Researcher: The surface this nanobody covers is a patch of beta strands and neighbouring loops on an ACT domain-containing protein from Eubacteriales.

The target sequence is MIKQVSVFLENKKGRLSEALEILHKNDINLRSLTIAETTDYGILRLIPNKPEQAAEKLKEAGFVVNQTKVLAIEVNDSPGSMLTVIKGLSMSDIDIEYSYCCLPVHEHKVVIILKVSDSEKAIELLRQSSCAKLIEAEAFA

The starting nanobody is EVQLVESGGGLVQAGESLRLSCAASGSTSGIIRMGWYRQPPGKQREGVAAILVNGRIKYAESVKGRFAISKANAKNTVYLQMNSLRPEDTAVYYCKVPDLENEYWGQGTQVTVSS

Co-folded model of the target and the binder:
């Protein structure tokens, strides 16, 4: 599993830019960035190359920050690859809480971030999969 | 995990007041919002009031000036002071507390306002 950094974004202009400036000043690269928006705030989700440092620096600047373990899977960049993975998890009664794309590690592959209801069970299923490969934190270093 | 304990509901006459409380315990450091929703009989659940971690407060238009939300940070407890209650305020009231990953709901407390 890898570490995601989650950041509360209030409805203040410039808060996203402020967070990204902090990461830039600390030489932290992002493999993925997405915003999960709810009623009147957003949650910034980041896959940084230095997740502990990213979380620490954002906290020091006054952001509400959390680190969460998520799955990173590599699948072929072809039709049906993601569907096969999702079906396998669903048949094993594993819910996908959320998912988003990540920068690829290998040519002709895509990397997908998954937050699931049962990470241990999902890992066992994915290790047996011929169509998906678990990505570890070292691939993002 | 966040656990929620709600209290304060009941039956009151129009024009009276009630105070709801919701205490959060467990892993509370990531809480980003504490708020109240209500579900009137036969209607969809609707937002009532919320206080965000940055201190910003929001109210539904139908309750502005009558309801007041507050927070006791040391207790991780949110309160809803409901004044000048009307029969249309009759609903099941739910505490909702999201953190950065999850949303936690209370079990709901019935508020009934008779005319």
């Amino acid at each position: 599993m890898i570490k995601q950094v989650s950041v509360f974004l209030e409805n203040k202009k410039g808060r996203l830019s402020e967070a990204l400036e902090i990461l830039h000043k600390n030489d932290i690269n992002l493999r993925s960035l997405t915003i999960a928006e709810t009623t009147d705030y957003g949650i910034l989700r980041l896959i940084p190359n230095k997740p502990e440092q990213a979380a620490e620096k954002l906290k020091e600047a006054g952001f509400v920050v959390n680190q969460t373990k998520v799955l990173a899977i590599e699948v072929n960049d072809s039709p049906g690859s993601m569907l096969t993975v999702i079906k396998g998890l669903s048949m094993s009664d594993i819910d996908i809480e959320y998912s988003y794309c990540c920068l690829p590690v290998h040519e002709h592959k895509v990397v997908i971030i998954l937050k699931v209801s049962d990470s241990e069970k999902a890992i066992e299923l994915l290790r047996q999969s011929s169509c998906a490969k678990l990505i570890e934190a070292e691939a993002f270093a | 995990e966040v656990q929620l304990v709600e209290s304060g509901g009941g039956l009151v006459q129009a024009g009276e007041s009630l105070r709801l409380s919701c205490a959060a315990s467990g892993s509370t450091s990531g809480i980003i919002r504490m708020g109240w929703y209500r579900q009137p009989p036969g209607k969809q659940r609707e937002g009532v009031a919320a206080i965000l971690v940055n201190g910003r407060i929001k109210y539904a238009e139908s309750v502005k000036g009558r309801f007041a939300i507050s927070k006791a940070n040391a207790k991780n407890t949110v309160y809803l002071q409901m004044n000048s209650l009307r029969p249309e305020d009759t609903a099941v009231y739910y505490c909702k507390v999201p953190d950065l990953e999850n949303e936690y709901w209370g079990q709901g407390t019935q508020v009934t306002v008779s005319s």

How do they fit together?

Modeller: The structures and outcomes here are all predictions, with no measured affinities behind them. Numbering runs sequentially along each chain, without an antibody scheme. The binder's Ile32 in CDR1, Val53 in CDR2 and Leu100 in CDR3 surround the target's Phe8. Binder Arg33 and Lys58 form salt bridges with target Asp40, and binder Glu101 hydrogen-bonds to the target's strands.

Researcher: What does the replacement Gly30Ser in CDR1 do?

Modeller: It ranks better and becomes the working design. Gly30 only grazes the target's Val64, while serine also brushes Val65 and Asn66. These contacts are light, so the gain may also come from serine making the loop less flexible.

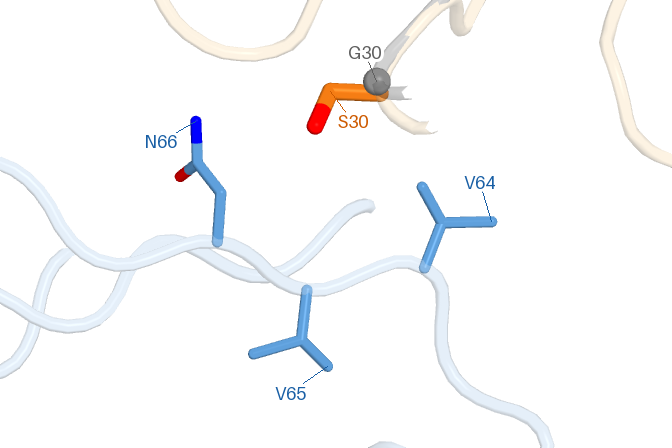
Gly30Ser beside target Val64, Val65 and Asn66, with the old side chain gray, the new one orange and target residues blue. Dashes in these pictures mark polar contacts in a single prediction; the text counts only contacts that most of the models share.

Researcher: How about Ser29Glu in CDR1, Val53Phe in CDR2 and Leu100Tyr in CDR3 together?

Modeller: Predicted affinity decreases sharply, so all are dropped. Ser29 is peripheral, but Val53 and Leu100 both rest on the target's Phe8 and Val64. Two added rings might crowd that patch, though the new complex is too uncertain to show this or single out a cause.

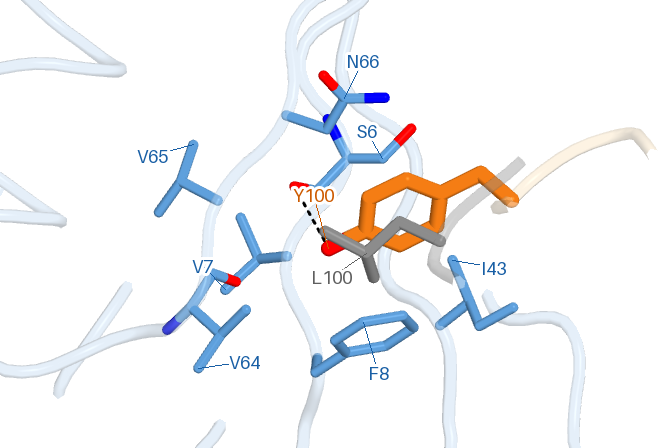
Leu100Tyr with target Ser6, Val7, Phe8, Ile43, Val64, Val65 and Asn66.

Researcher: And Asp99Asn in CDR3?

Modeller: It ranks worse and is set aside. Asp99 has no lasting contact with the target, and asparagine merely skims target Ile43. Meanwhile the binder's Leu52 loses its packing on target Asp40 and Tyr41, which suggests that removing the charge alters how the loops sit.

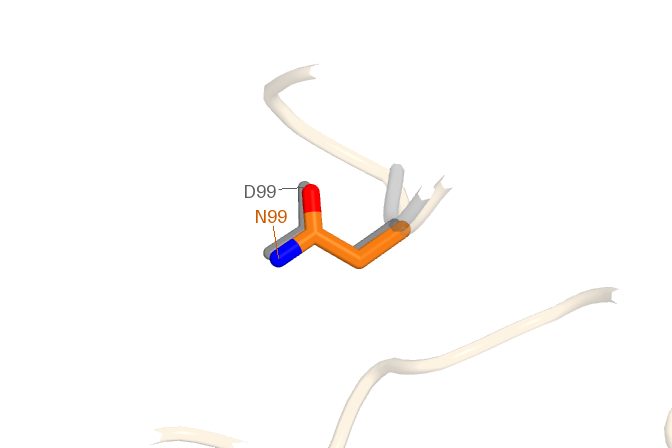
Asp99Asn, with no target residue near enough to draw.

Researcher: What happens with Ser30Val in CDR1, plus Asn54His and Arg56Phe in CDR2?

Modeller: That combination is predicted to weaken binding greatly, and the working design stands. Asn54 lies against the target's Glu10, and Arg56 lightly touches its Asn11 and Asp40. Rings may suit this polar edge poorly, but no reliable arrangement emerges, and Val30 could contribute too.

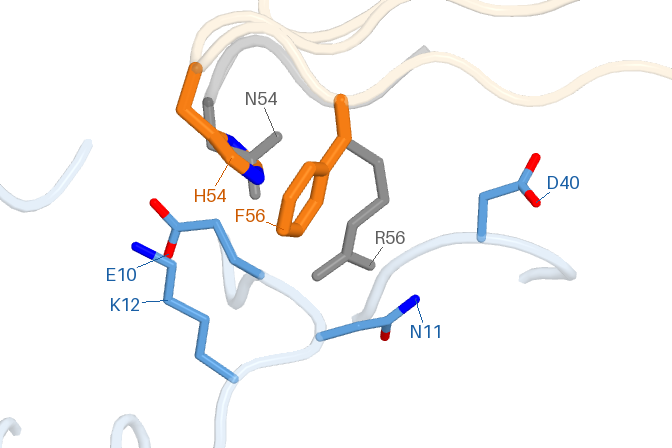
Asn54His and Arg56Phe near target Glu10, Asn11, Lys12 and Asp40.

Researcher: What about Leu52Ile in CDR2?

Modeller: Predicted affinity increases, and Ile52 is carried forward. Leucine lies against the target's Asp40 and Tyr41, whereas isoleucine keeps Asp40 and trades Tyr41 for Phe8. Branching closer to the backbone seems to put its hydrophobic bulk where it can meet that ring.

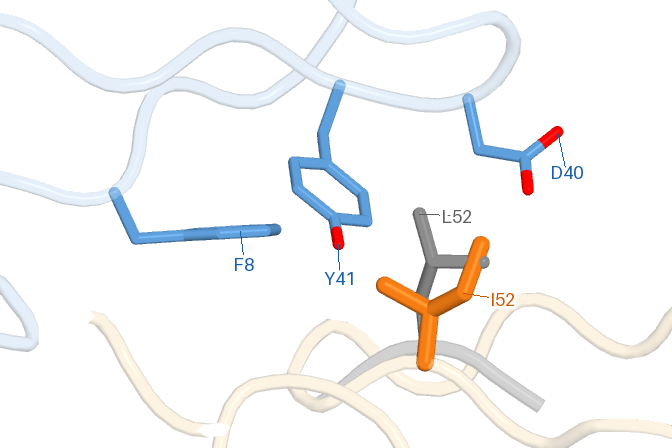
Leu52Ile with target Phe8, Asp40 and Tyr41.

Researcher: How does Asn54Asp fare in the same loop?

Modeller: It is expected to enhance affinity, so it joins the working design. Both side chains sit against the target's Phe8 and Glu10, and the binder's Lys58 loses its packing on target Asp40. The contacts don't explain the gain, especially with a new negative charge beside a glutamate.

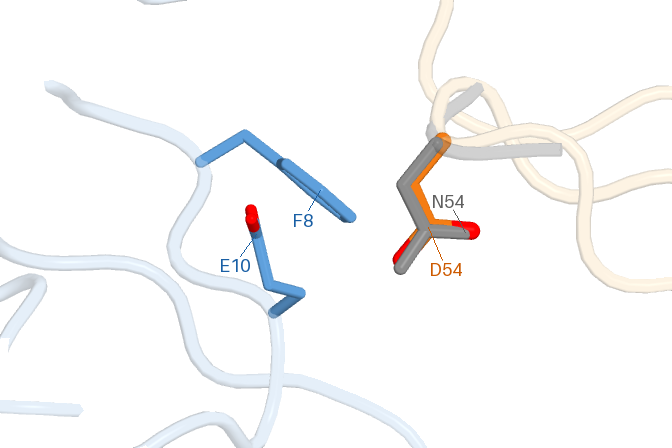
Asn54Asp beside target Phe8 and Glu10.

Researcher: What does Leu100Phe do in CDR3?

Modeller: This design ranks worse, so leucine stays. Phenylalanine keeps leucine's contacts with target Ser6, Phe8, Ile43 and Val64 through Asn66, and adds Val7 and a backbone hydrogen bond to Arg45. The binder's Arg33 and Tyr37 gain contacts too. However, binder Ser30, Ile32 and Ile52 lose their packing on target Asn66, Ile43 and Asp40, respectively. The ring appears to fit at its neighbours' expense.

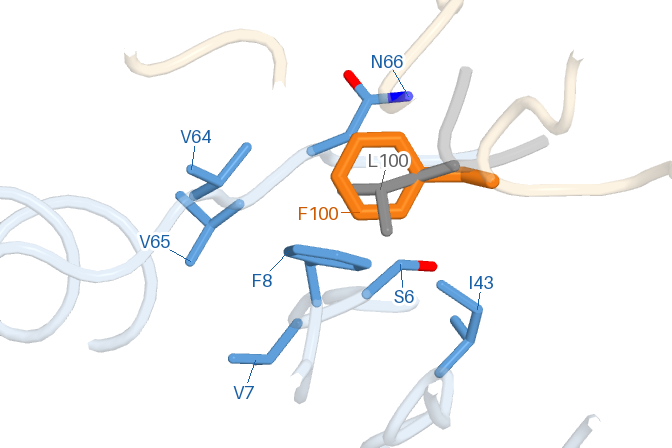
Leu100Phe with target Ser6, Val7, Phe8, Ile43, Val64, Val65 and Asn66.

Researcher: And Leu100Phe combined with Ile32Leu in CDR1 and Pro98Val in CDR3?

Modeller: Together they are predicted to strengthen binding, and all three enter the working design. Phe100 again reaches target Val7, but now Leu32 preserves the contacts Ile32 makes with target Phe8, Tyr41 and Ile43. Val98 grazes target Tyr41, where proline has no steady contact. Binder Lys58 regains its packing on target Asp40, though Ser30 loses its own on target Asn66. Since Phe100 alone ranks worse, one or both companions probably help accommodate the ring.

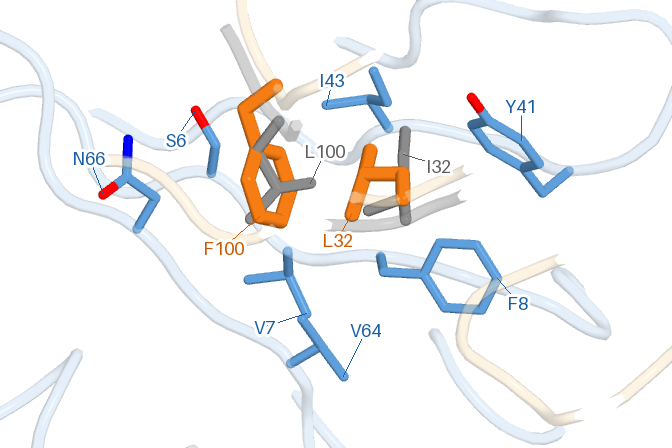
Leu100Phe and Ile32Leu with target Ser6, Val7, Phe8, Tyr41, Ile43, Val64 and Asn66.

Researcher: What about Ser29Glu by itself?

Modeller: The ranking is essentially unchanged, and Ser29 is retained. Serine here hydrogen-bonds to the target's Asn66, while glutamate makes no stable contact. The binder's Ser30 takes over the bond to Asn66, which may make up for the loss.

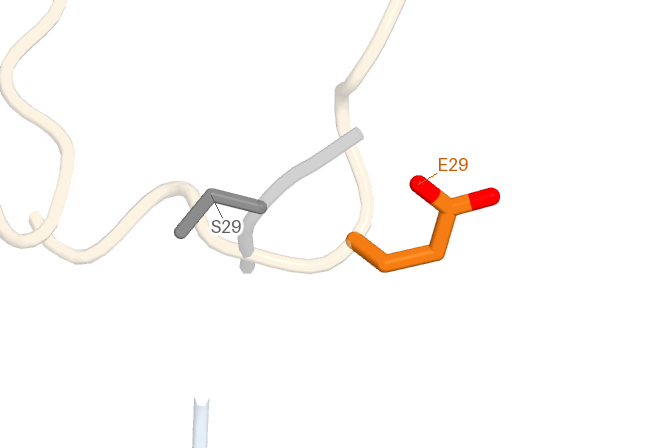
Ser29Glu, with the old binder overlaid on the new pose and no target residue near enough to draw.

Researcher: And Arg56Gly in CDR2?

Modeller: It is expected to reduce affinity, so arginine remains. In the working design, Arg56 hydrogen-bonds to the backbone of the target's Asp40. Glycine has no side chain to span that gap, and the missing bond plausibly accounts for the decline.

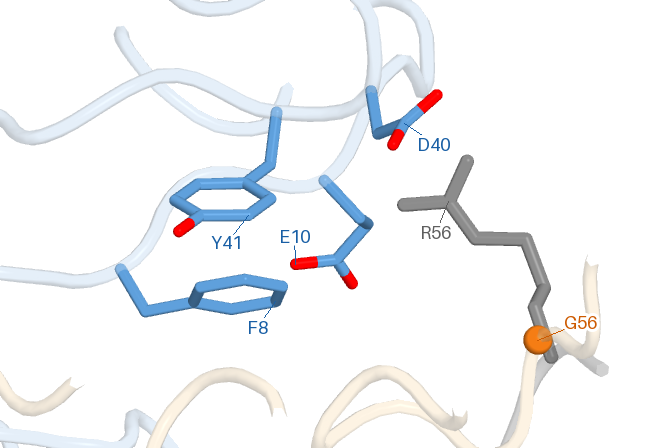
Arg56Gly with target Phe8, Glu10, Asp40 and Tyr41.

Researcher: How do Val53Leu, Asp54Arg and Phe100Leu do as a set?

Modeller: They rank far worse and are discarded. Leu53 keeps valine's contacts with target Phe8 and Val64. Arg54 leaves Phe8, forms a salt bridge with target Glu10 and bonds to the backbone of target Gly62, but it also approaches the target's positive Arg15. Leu100 gives up target Val7, and binder Glu101 loses its hold on target Tyr98. The new salt bridge evidently isn't enough, though the cost can't be assigned to one replacement.

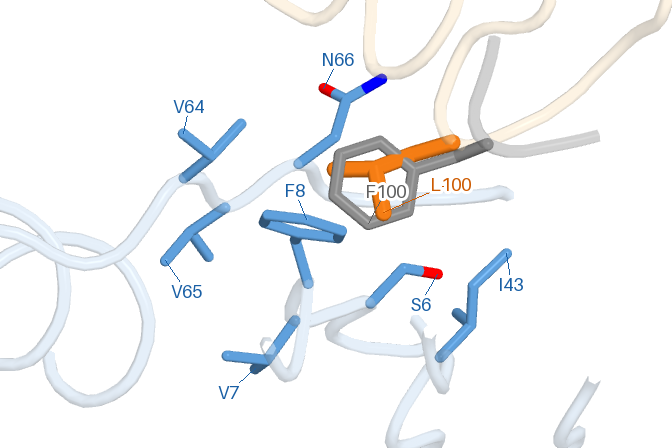
Phe100Leu with target Ser6, Val7, Phe8, Ile43, Val64, Val65 and Asn66.

Researcher: What comes of Arg33Lys in CDR1 with Val53Phe and Arg56Tyr in CDR2?

Modeller: Predicted affinity decreases steeply, and none is kept. Both arginines engage the target's Asp40, Arg33 through a salt bridge and Arg56 through its backbone, while Val53 rests on target Phe8 and Val64. The new design has no dependable placement to inspect. Val53Phe is shared with an earlier design that also lacks one, which makes it a suspect, although it never appears alone.

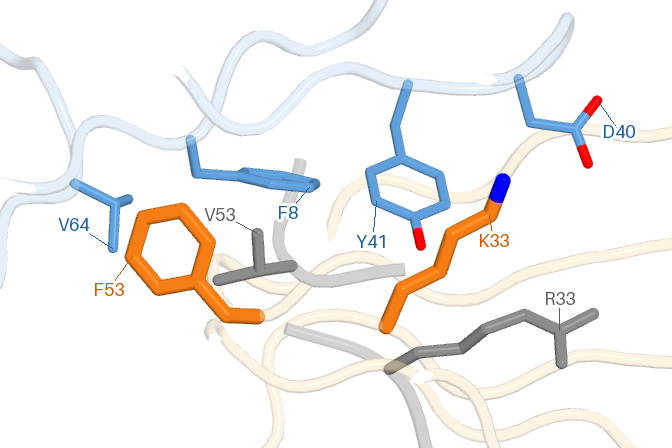
Val53Phe and Arg33Lys with target Phe8, Asp40, Tyr41 and Val64.

Researcher: And Asp54Lys and Lys58Arg in CDR2, with Glu101Pro in CDR3?

Modeller: The design ranks much worse, so the working design holds. Lys54 loses touch with target Phe8 and Glu10, and Arg58 meets target Asp40 without lysine's salt bridge. Proline can't reproduce Glu101's hydrogen bonds to target Thr68 and Tyr98, and lies against Asn66 instead. The binder shifts, with its Lys96, Val98 and Glu103 engaging target Tyr41 while Leu32 and Val53 lose hydrophobic contacts. Losing polar anchors in both loops may let it slide.

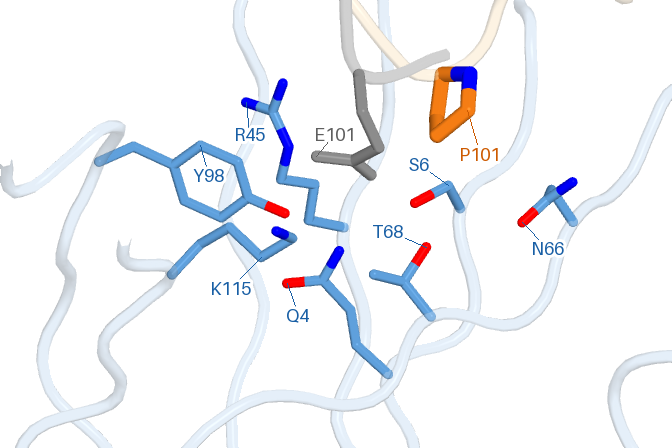
Glu101Pro with target Gln4, Ser6, Arg45, Asn66, Thr68, Tyr98 and Lys115.

Researcher: What about Ile52Glu, Asp54Glu and Lys58Arg, all in CDR2?

Modeller: These are expected to reduce affinity substantially and are left out. Glu52 keeps isoleucine's contact with target Phe8 but loses Asp40. Glu54 leaves Phe8 for target Val64, with its charge close to target Glu10. Arg58 makes no salt bridge, and binder Arg56 loses its bond to target Asp40. Extra negative charge facing an acidic edge is a plausible cause, but the effects can't be separated.

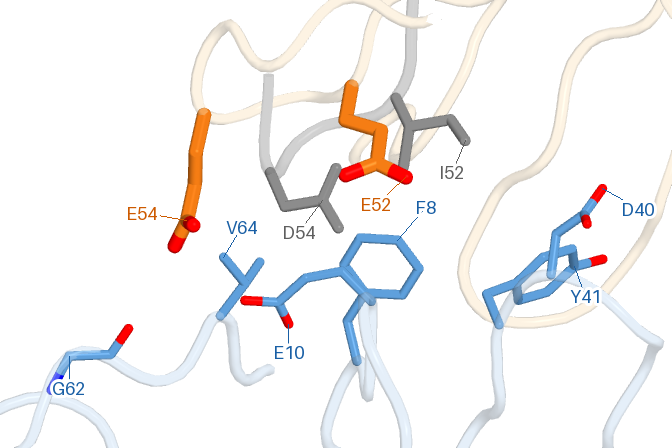
Ile52Glu and Asp54Glu with target Phe8, Glu10, Asp40, Tyr41, Gly62 and Val64.

Researcher: How about Arg56Lys, Phe100Leu and Glu101Asp?

Modeller: Binding is predicted to weaken markedly, and the working design is unchanged. Lys56 preserves the bond to the backbone of target Asp40, but Leu100 no longer reaches target Val7. Asp101 bonds to target Asn66 and Thr68, losing glutamate's contacts with Tyr98 and Lys115. Each replacement is chemically modest, yet the shorter reach in CDR3 may add up.

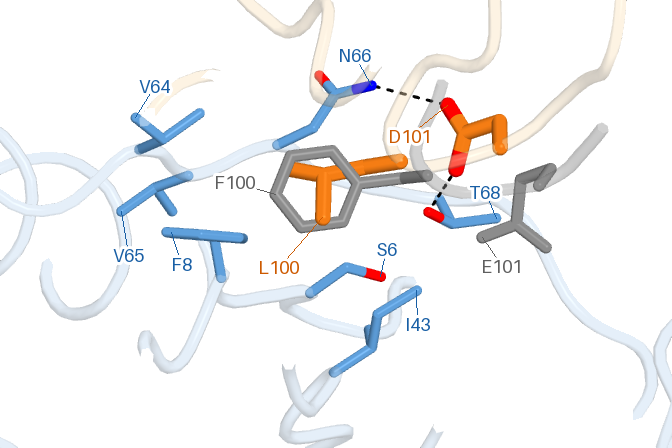
Phe100Leu and Glu101Asp with target Ser6, Phe8, Ile43, Val64, Val65, Asn66 and Thr68.

Researcher: And Val53Gly in CDR2?

Modeller: It ranks far worse, so valine stays. Glycine leaves the contacts with target Phe8 and Val64 unfilled. Binder Leu32 also comes off target Tyr41 and Ile43, and Ile52 off target Asp40, despite new contacts from binder Arg33, Val98 and Phe100. This lone replacement suggests that Val53 helps seat the surrounding interface.

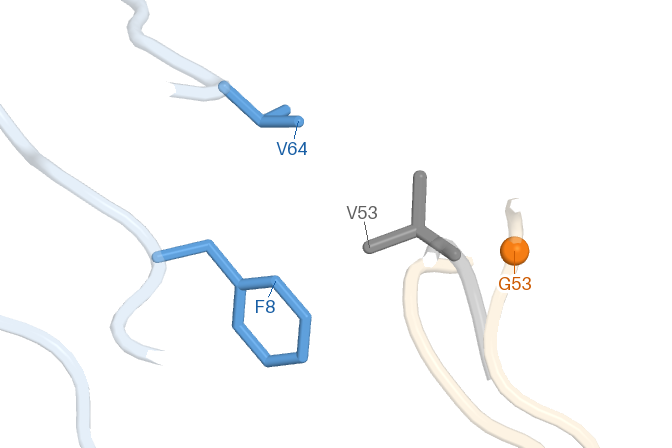
Val53Gly beside target Phe8 and Val64.

Researcher: Which design is best overall?

Modeller: The one carrying Gly30Ser, Ile32Leu, Leu52Ile, Asn54Asp, Pro98Val and Leu100Phe. It ranks far better than the start, and its interface is predicted with confidence.

Its sequence is EVQLVESGGGLVQAGESLRLSCAASGSTSSILRMGWYRQPPGKQREGVAAIIVDGRIKYAESVKGRFAISKANAKNTVYLQMNSLRPEDTAVYYCKVVDFENEYWGQGTQVTVSS

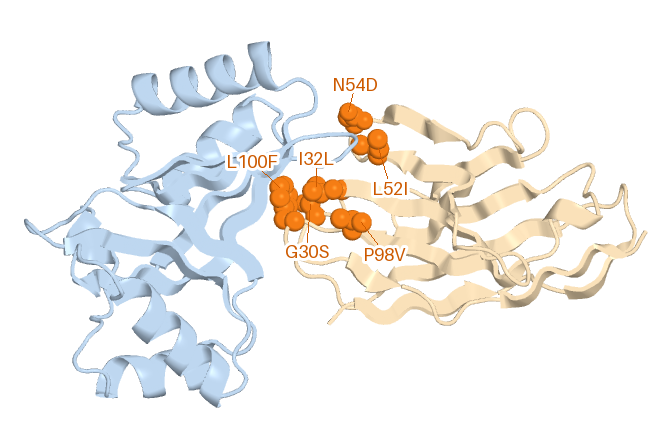
The whole final complex, with the target pale blue, the binder pale orange and side chains that differ from the start as orange spheres.

Researcher: What does this target want from a binder?

Modeller: The predictions favor a closely fitted hydrophobic cluster over the target's Phe8, Ile43 and Val64, built from the binder's Leu32, Ile52, Val53 and Phe100. That phenylalanine is favored only in the company of Leu32 and Val98. Around the cluster, they favor binder Arg33, Arg56 and Lys58 engaging target Asp40, and a glutamate at binder position 101, long enough to bond with target Thr68 and Tyr98. Binder Ser30, Asp54 and Asp99 are preferred for less clear reasons, while position 29 tolerates serine or glutamate.

The clearest things to avoid are glycine at binder positions 53 or 56 and asparagine at 99. With less certainty, because the replacements come in groups, the predictions also disfavor a ring at 53, longer charged side chains at 54, an acid at 52, arginine at 58, and proline or aspartate at 101.